# Mutating a nanobody against a MazG-like domain protein

The starting design was a 126-residue nanobody modelled against a MazG-like domain protein.

Target sequence: MPEIKIFDALPEEEILAQMAEECVEASKAALKLRRVRCGVNPTPVSEKDAFENLVEELADIYLCSIVFFGGELDDNDPCNMCDAVGDRMVEIMEQKLARWKYRLMKKEDVDVPEE

Starting nanobody: QVQLVESGGGLVQPGGSLRLSCAASGSISDLSIMGWYRQAPGKQRELVAHIGGYDRTKYADSVKGRFTISRDNAKNTVYLQMNSLKPEDTAVYYCNERSLILQFLFGSRGREFASWGQGTQVTVSS

Modelled complex:
């Protein structure tokens, strides 16, 4: 069979569906690692394997993101948006970290902002 | 590591055409942006054209409509078709490869890890 290139195989809209699927797998992996480390509710998976599975599922999300934004046009760079998104994500993470730390310092009975 | 080798440069009269080739020593990643840059004497290196995901392209304003970037994945080769050449197109032309992975992880600084060819001279004069 001829080798398949990722950009030839799926349109960019279908990458969003693949990304959503990988997000579900990452959520499952995170909960399983928590369960293994907690030890209160036994699970038949080693901590090492649960940790590696979480790494794998996060890498799958990153790969979907790179494919999607690598095919997406930027207003100022029609080839891709990956470097712009990468810069923006760093800005957002710094802001979110600062806000998260502020909430933890201010609050004893936690008032979580997901409300 | 991918090594990039440009070829196809030369001397051509105004209005003429040239086709530059950039051959990679190994497989070019699906997750790469291939590009052509040029540098005239005394000037900074400038973008000529990029080709990235879904074969989407970007061109410098000065070459739009005259130059076409393309690639042949089976040959690990990127091309720059240059038509209607002008004396101001005279420069050393460089091919490069940028990683979409590194651009996503490191933002704009990911471009610092690009691979570059040695360049090929294009001279447009009567």
């Amino acid at each position: 069979m001829p080798e398949i290139k990722i950009f030839d195989a799926l349109p960019e809209e279908e990458i969003l569906a693949q990304m959503a699927e990988e997000c579900v797998e990452a959520s499952k992996a995170a909960l399983k690692l928590r369960r293994v480390r907690c030890g209160v509710n036994p699970t038949p998976v080693s901590e090492k394997d649960a940790f590696e599975n979480l790494v794998e599922e996060l890498a799958d999300i990153y790969l979907c993101s790179i494919v999607f934004f690598g095919g997406e046009l930027d207003d100022n760079d029609p080839c891709n948006m990956c470097d712009a998104v990468g810069d923006r994500m760093v800005e957002i993470m710094e802001q979110k970290l600062a806000r998260w730390k502020y909430r933890l310092m201010k609050k004893e009975d936690v008032d979580v902002p997901e409300e | 590591q991918v090594q990039l080798v440009e070829s196809g440069g030369g001397l051509v009269q105004p209005g003429g055409s040239l086709r530059l080739s950039c051959a990679a020593s190994g497989s070019i990643s699906d997750l790469s942006i291939m590009g052509w840059y040029r540098q005239a004497p005394g000037k900074q290196r400038e973008l000529v054209a990029h080709i990235g995901g879904y074969d989407r392209t970007k061109y410098a304003d000065s070459v739009k409509g005259r130059f076409t970037i393309s690639r042949d994945n089976a040959k690990n080769t990127v091309y720059l078709q240059m038509n209607s050449l002008k004396p101001e197109d005279t420069a050393v032309y460089y091919c490069n490869e940028r990683s979409l992975i590194l651009q996503f992880l490191f933002g704009s600084r990911g471009r610092e890890f690009a691979s570059w060819g040695q360049g090929t001279q294009v001279t447009v004069s009567s």

The structures were computed, and every binding outcome is a prediction with no affinity measurement behind it. Numbering runs sequentially along each chain, and residues belong to the nanobody unless marked as the target's.

In CDR1, D30 paired with target K5, while L31 lay against target F7 and I66. CDR2 placed Y54 and R56 beside target E12 and G71. CDR3 laid L100, I101, F104 and L105 along the target's Y62–G70 helix, with Q103, S108 and R111 facing the acidic stretch from target D77 to D87.

## Q to L at position 103

This form of the binder was predicted to grip the target more tightly and became the current lead. Leucine gave up glutamine's hydrogen bond to target N80, kept touching target C82 and D83, and reached target P78. The extra nonpolar contact may have helped, as may new hydrogen bonds from Y37 and H50.

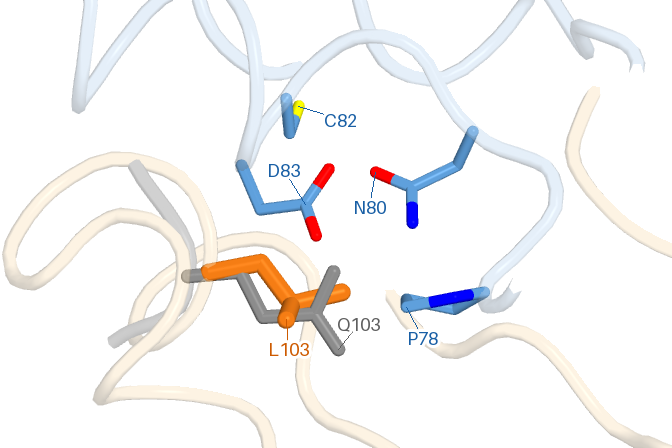
Q to L at position 103 beside target P78, N80, C82 and D83, with the old side chain gray, the new one orange and target residues blue. Each close-up shows one of several predicted models, with close polar atoms joined by dashes; the discussion ignores those that don't recur across predictions.

## Y to L at position 54, L to W at position 103

Put simply, this pair made the binder stick far less tightly in the prediction. No reliable pose emerged, so neither mutation could be singled out. Leucine could not supply a side-chain hydrogen bond to the backbone of target L10 or E12, and tryptophan may have crowded position 103.

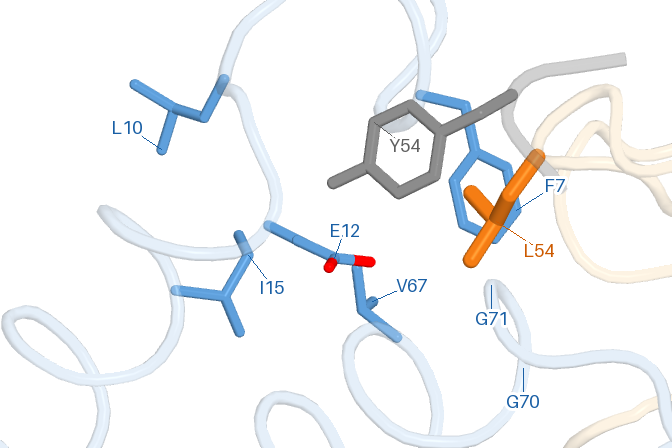
Y to L at position 54 near target F7, L10, E12 and G71, with the variant laid onto the earlier pose.

## L to S at position 103, G to A at 110, F to Y at 113

Predicted binding after these mutations was weaker. Serine hydrogen-bonded to target D83 but lost leucine's contact with target P78. Positions 110 and 113 made no consistent target contact before or after, though they could have influenced the loop's shape.

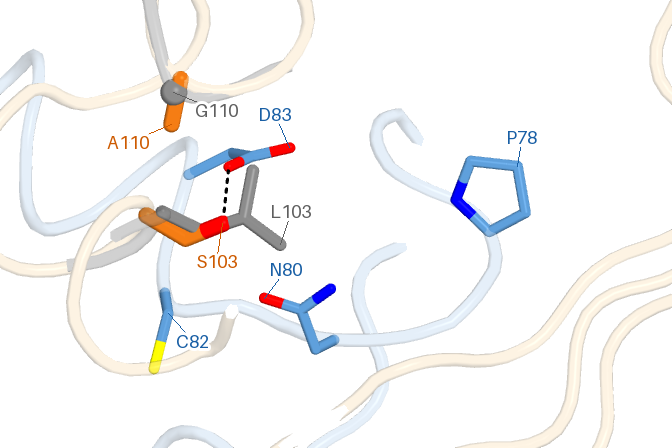
L to S at position 103 and G to A at 110, with target P78, N80, C82 and D83.

## Y to N at position 54, L to N at 103, S to R at 108

Computed binding strength for this variant was lower than for the current lead. N54 touched target F7 and bonded to the target G70 backbone, but lost tyrosine's contacts with target L10, P11, E12 and G71. N103 hydrogen-bonded to target D83, and R108 formed a salt bridge with target D87. The smaller footprint at 54 possibly outweighed those additions.

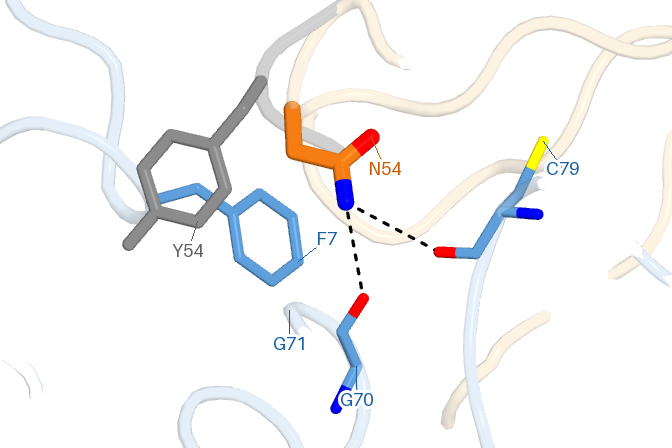
Y to N at position 54 near target F7, G70, G71 and C79, with the old binder laid onto the new pose.

## Y to R at position 54, L to S at 103, S to R at 108

This form was predicted to grip more tightly, and all three mutations entered the current lead. Like tyrosine, R54 lay against target F7, E12 and G71. It also hydrogen-bonded to the backbone of target F7 and L10 and added a salt bridge with target E12.

S103 bonded to target N80 and D83, while R108 turned serine's hydrogen bond with target D87 into a salt bridge. Positive charge plausibly suited this acidic surface, although the trio did not separate the contributions.

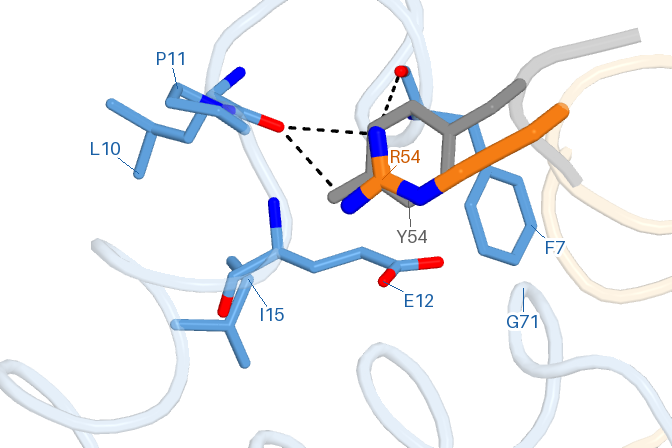
Y to R at position 54 among target F7, L10, P11, E12, I15 and G71.

## I to S at position 33, H to Y at position 50

These mutations made the binder stick more tightly in the model, and both joined the current lead. Histidine had touched only target C79, whereas the larger tyrosine spanned target L73, C79 and N80. S33 merely grazed target N80, where isoleucine had rested, so shrinking it may have made room for the ring. R108 also gained a salt bridge with target D74.

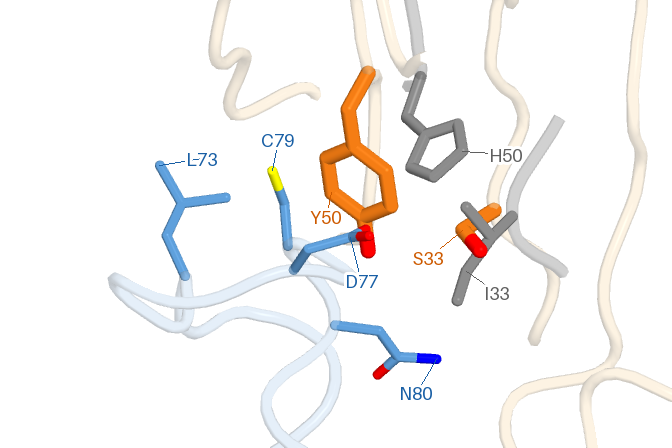
H to Y at position 50 and I to S at 33, with target L73, D77, C79 and N80.

## L to E at position 31, R to A at position 56

Binding after this pair was predicted to be much weaker, and the model could not place the binder reliably. Glutamate put a charge where leucine had met the nonpolar target F7 and I66. Alanine removed the side chain that had paired with target E12 and touched target L73. Either loss could have been responsible.

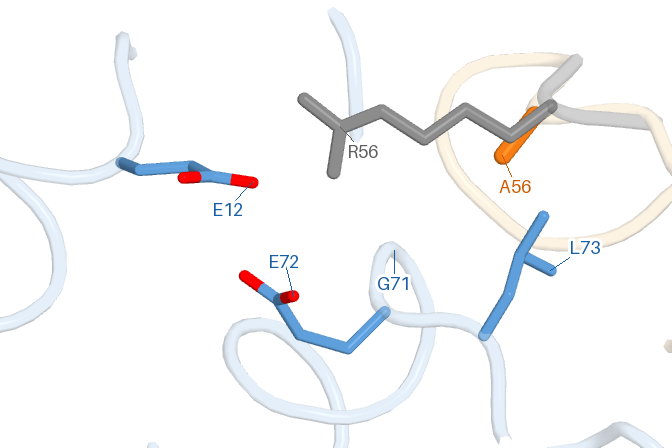
R to A at position 56 near target E12, G71, E72 and L73.

## G to A at position 53, S to G at position 103

Predicted binding strength fell far below that of the current lead. G53 had made a backbone-to-backbone hydrogen bond with target G70, and alanine lost it, touching target F7 instead. A methyl group may have prevented that close approach. Meanwhile, G103 lacked the hydroxyl that had bonded to target N80 and D83.

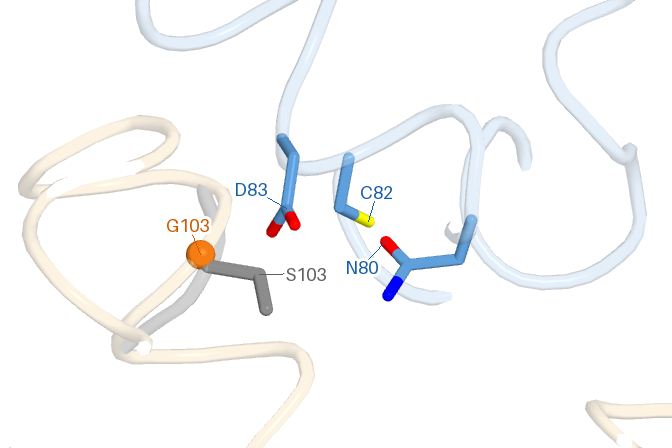
S to G at position 103 beside target N80, C82 and D83.

## D to Y at position 30, R to Q at position 56

This form was predicted to grip far less tightly. Y30 replaced an awkward like-charge pairing with a hydrogen bond to target E3, but abandoned target K5 and I6. Q56 stayed against target G71 and L73 without arginine's salt bridge to target E12. Losses at both sites probably outweighed the relief of repulsion.

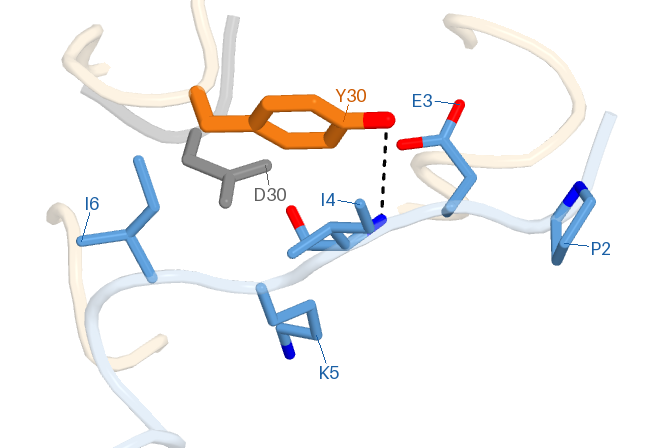
D to Y at position 30 beside target P2, E3, I4, K5 and I6.

## R to Y at position 54

Restoring tyrosine made the binder stick less tightly in the prediction. The ring still covered target F7, E12 and G71 and made backbone hydrogen bonds, but the salt bridge with target E12 vanished. This single mutation isolated arginine's advantage, which likely came from adding charge to similar packing.

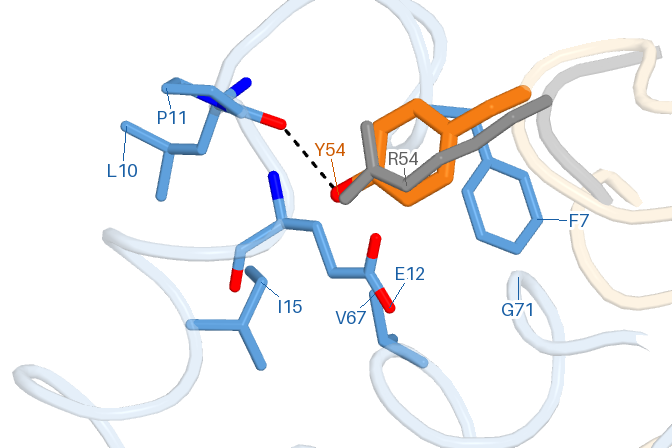
R to Y at position 54 among target F7, L10, P11, E12 and G71.

## L to Y at position 31

Modelled binding after this mutation was much weaker. Leucine had nestled against target F7 and I66, while tyrosine shifted to target I6 and L63. The ring was apparently too large or the wrong shape for leucine's spot.

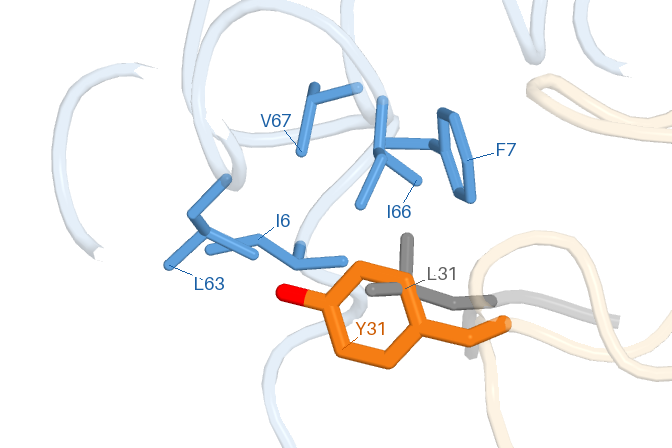
L to Y at position 31 near target I6, F7, L63, I66 and V67.

## L to F at position 105

Predicted binding strength seemed about level with the current lead, which kept its leucine. Both side chains rested on target Y62, so the larger ring found no additional partner.

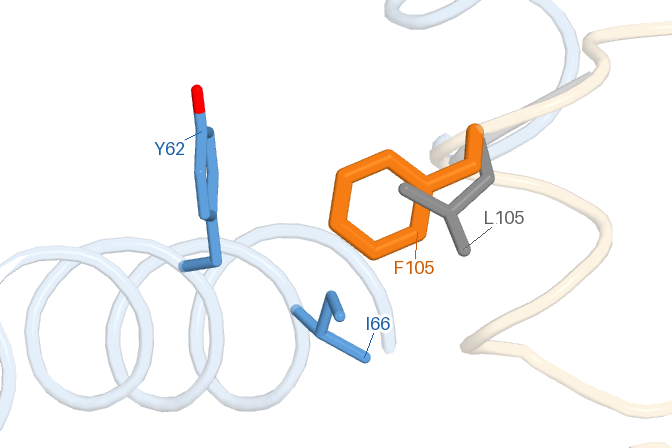
L to F at position 105 beside target Y62 and I66.

## R to Y at position 54, S to R at 103, R to S at 108

This form was predicted to grip much less tightly and yielded no trustworthy pose. It removed the arginines that had paired with target E12, D74 and D87. The new arginine at 103 did not compensate, despite the nearby target D83, and may have been too bulky there.

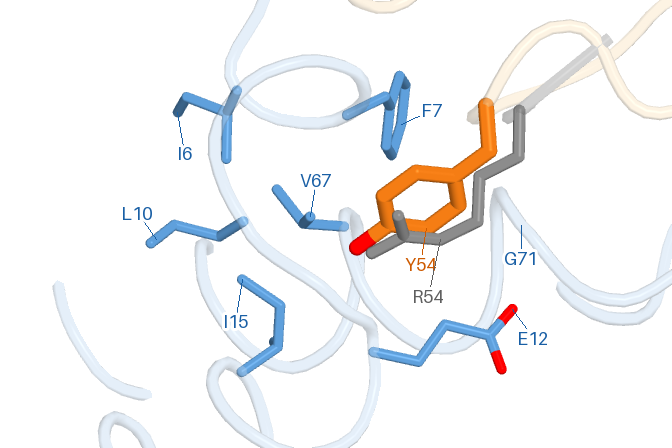
R to Y at position 54 near target F7, L10, E12 and G71.

## L to F at position 31, L to W at position 100

Simply put, the two aromatics made the binder stick far less tightly in the model. W100 kept leucine's contacts with target F7, G70 and C82 and added target I66. F31 left target F7 and I66 for target L63 and V67, and D30 lost its hold on target I6. The displacement echoed tyrosine's at 31, though tryptophan may have shared the blame.

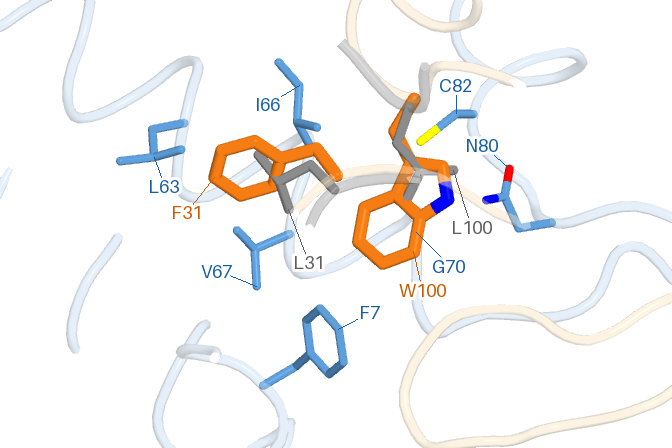
L to W at position 100 and L to F at 31, with target F7, L63, I66, V67, G70 and C82.

## S to E at position 103, F to H at position 106

Binding after these mutations was predicted to be weaker. E103 kept a hydrogen bond to target N80, but put a negative charge beside target D83, serine's other partner. Position 106 only brushed target D87 either way, making repulsion the likelier explanation.

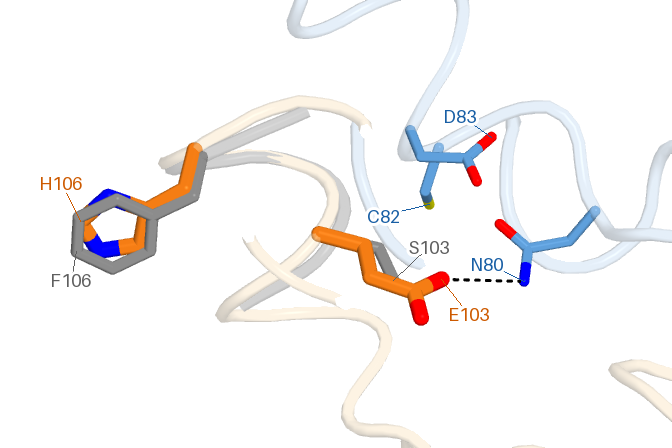
S to E at position 103 and F to H at 106, with target N80, C82 and D83.

## Y to I at position 50, F to I at position 104

Computed binding strength was lower than for the current lead. I50 retained target L73 and C79 but lost target N80. I104 retained target I66, C82, V85 and M89 but lost target Y62 and S65. Both smaller side chains covered less of the target, which probably explained the drop.

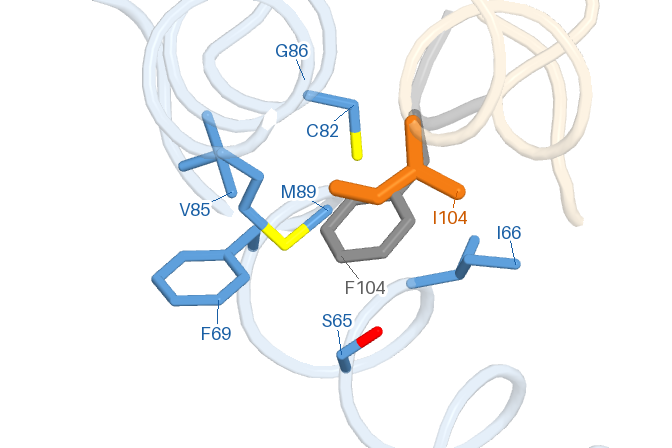
F to I at position 104 among target S65, I66, F69, C82, V85 and M89.

## The final design and what this target wants

The best design carried I to S at position 33, H to Y at 50, Y to R at 54, Q to S at 103 and S to R at 108. It was predicted to bind far more tightly than the start, with moderate confidence in the modelled interface.

Final nanobody: QVQLVESGGGLVQPGGSLRLSCAASGSISDLSSMGWYRQAPGKQRELVAYIGGRDRTKYADSVKGRFTISRDNAKNTVYLQMNSLKPEDTAVYYCNERSLILSFLFGRRGREFASWGQGTQVTVSS

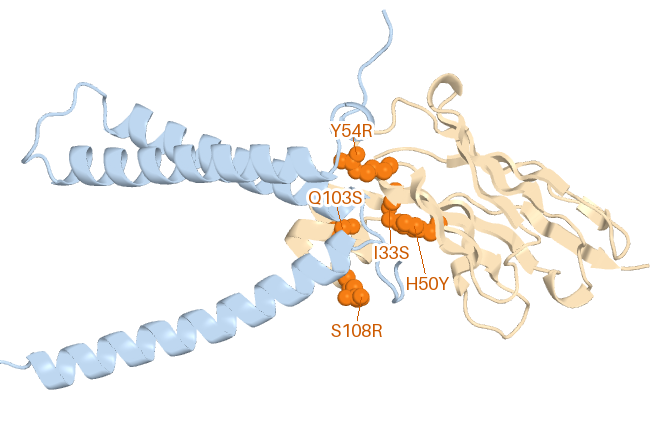
The final complex, with the target pale blue, the binder pale orange and mutated side chains as orange spheres.

The predictions favored a nonpolar core flanked by positive charge. L31, L100 and F104 covered the patch around target F7, I66 and C82, while Y50, accompanied by S33, spanned the target's L73–N80 loop. Position 105 accepted leucine or phenylalanine. R54 and R56 paired with target E12, and R108 with target D74 and D87. D30 and G53 held the target's backbone, and the small S103 bonded to target N80 and D83, although leucine had also served there earlier.

The clearest single-mutation evidence favored arginine over tyrosine at 54 and leucine over tyrosine at 31. Less certainly, because those mutations came in groups, the predictions argued against replacing D30, enlarging G53, removing the charge at 56, shrinking the rings at 50 and 104, or putting an acidic or very bulky side chain at 103.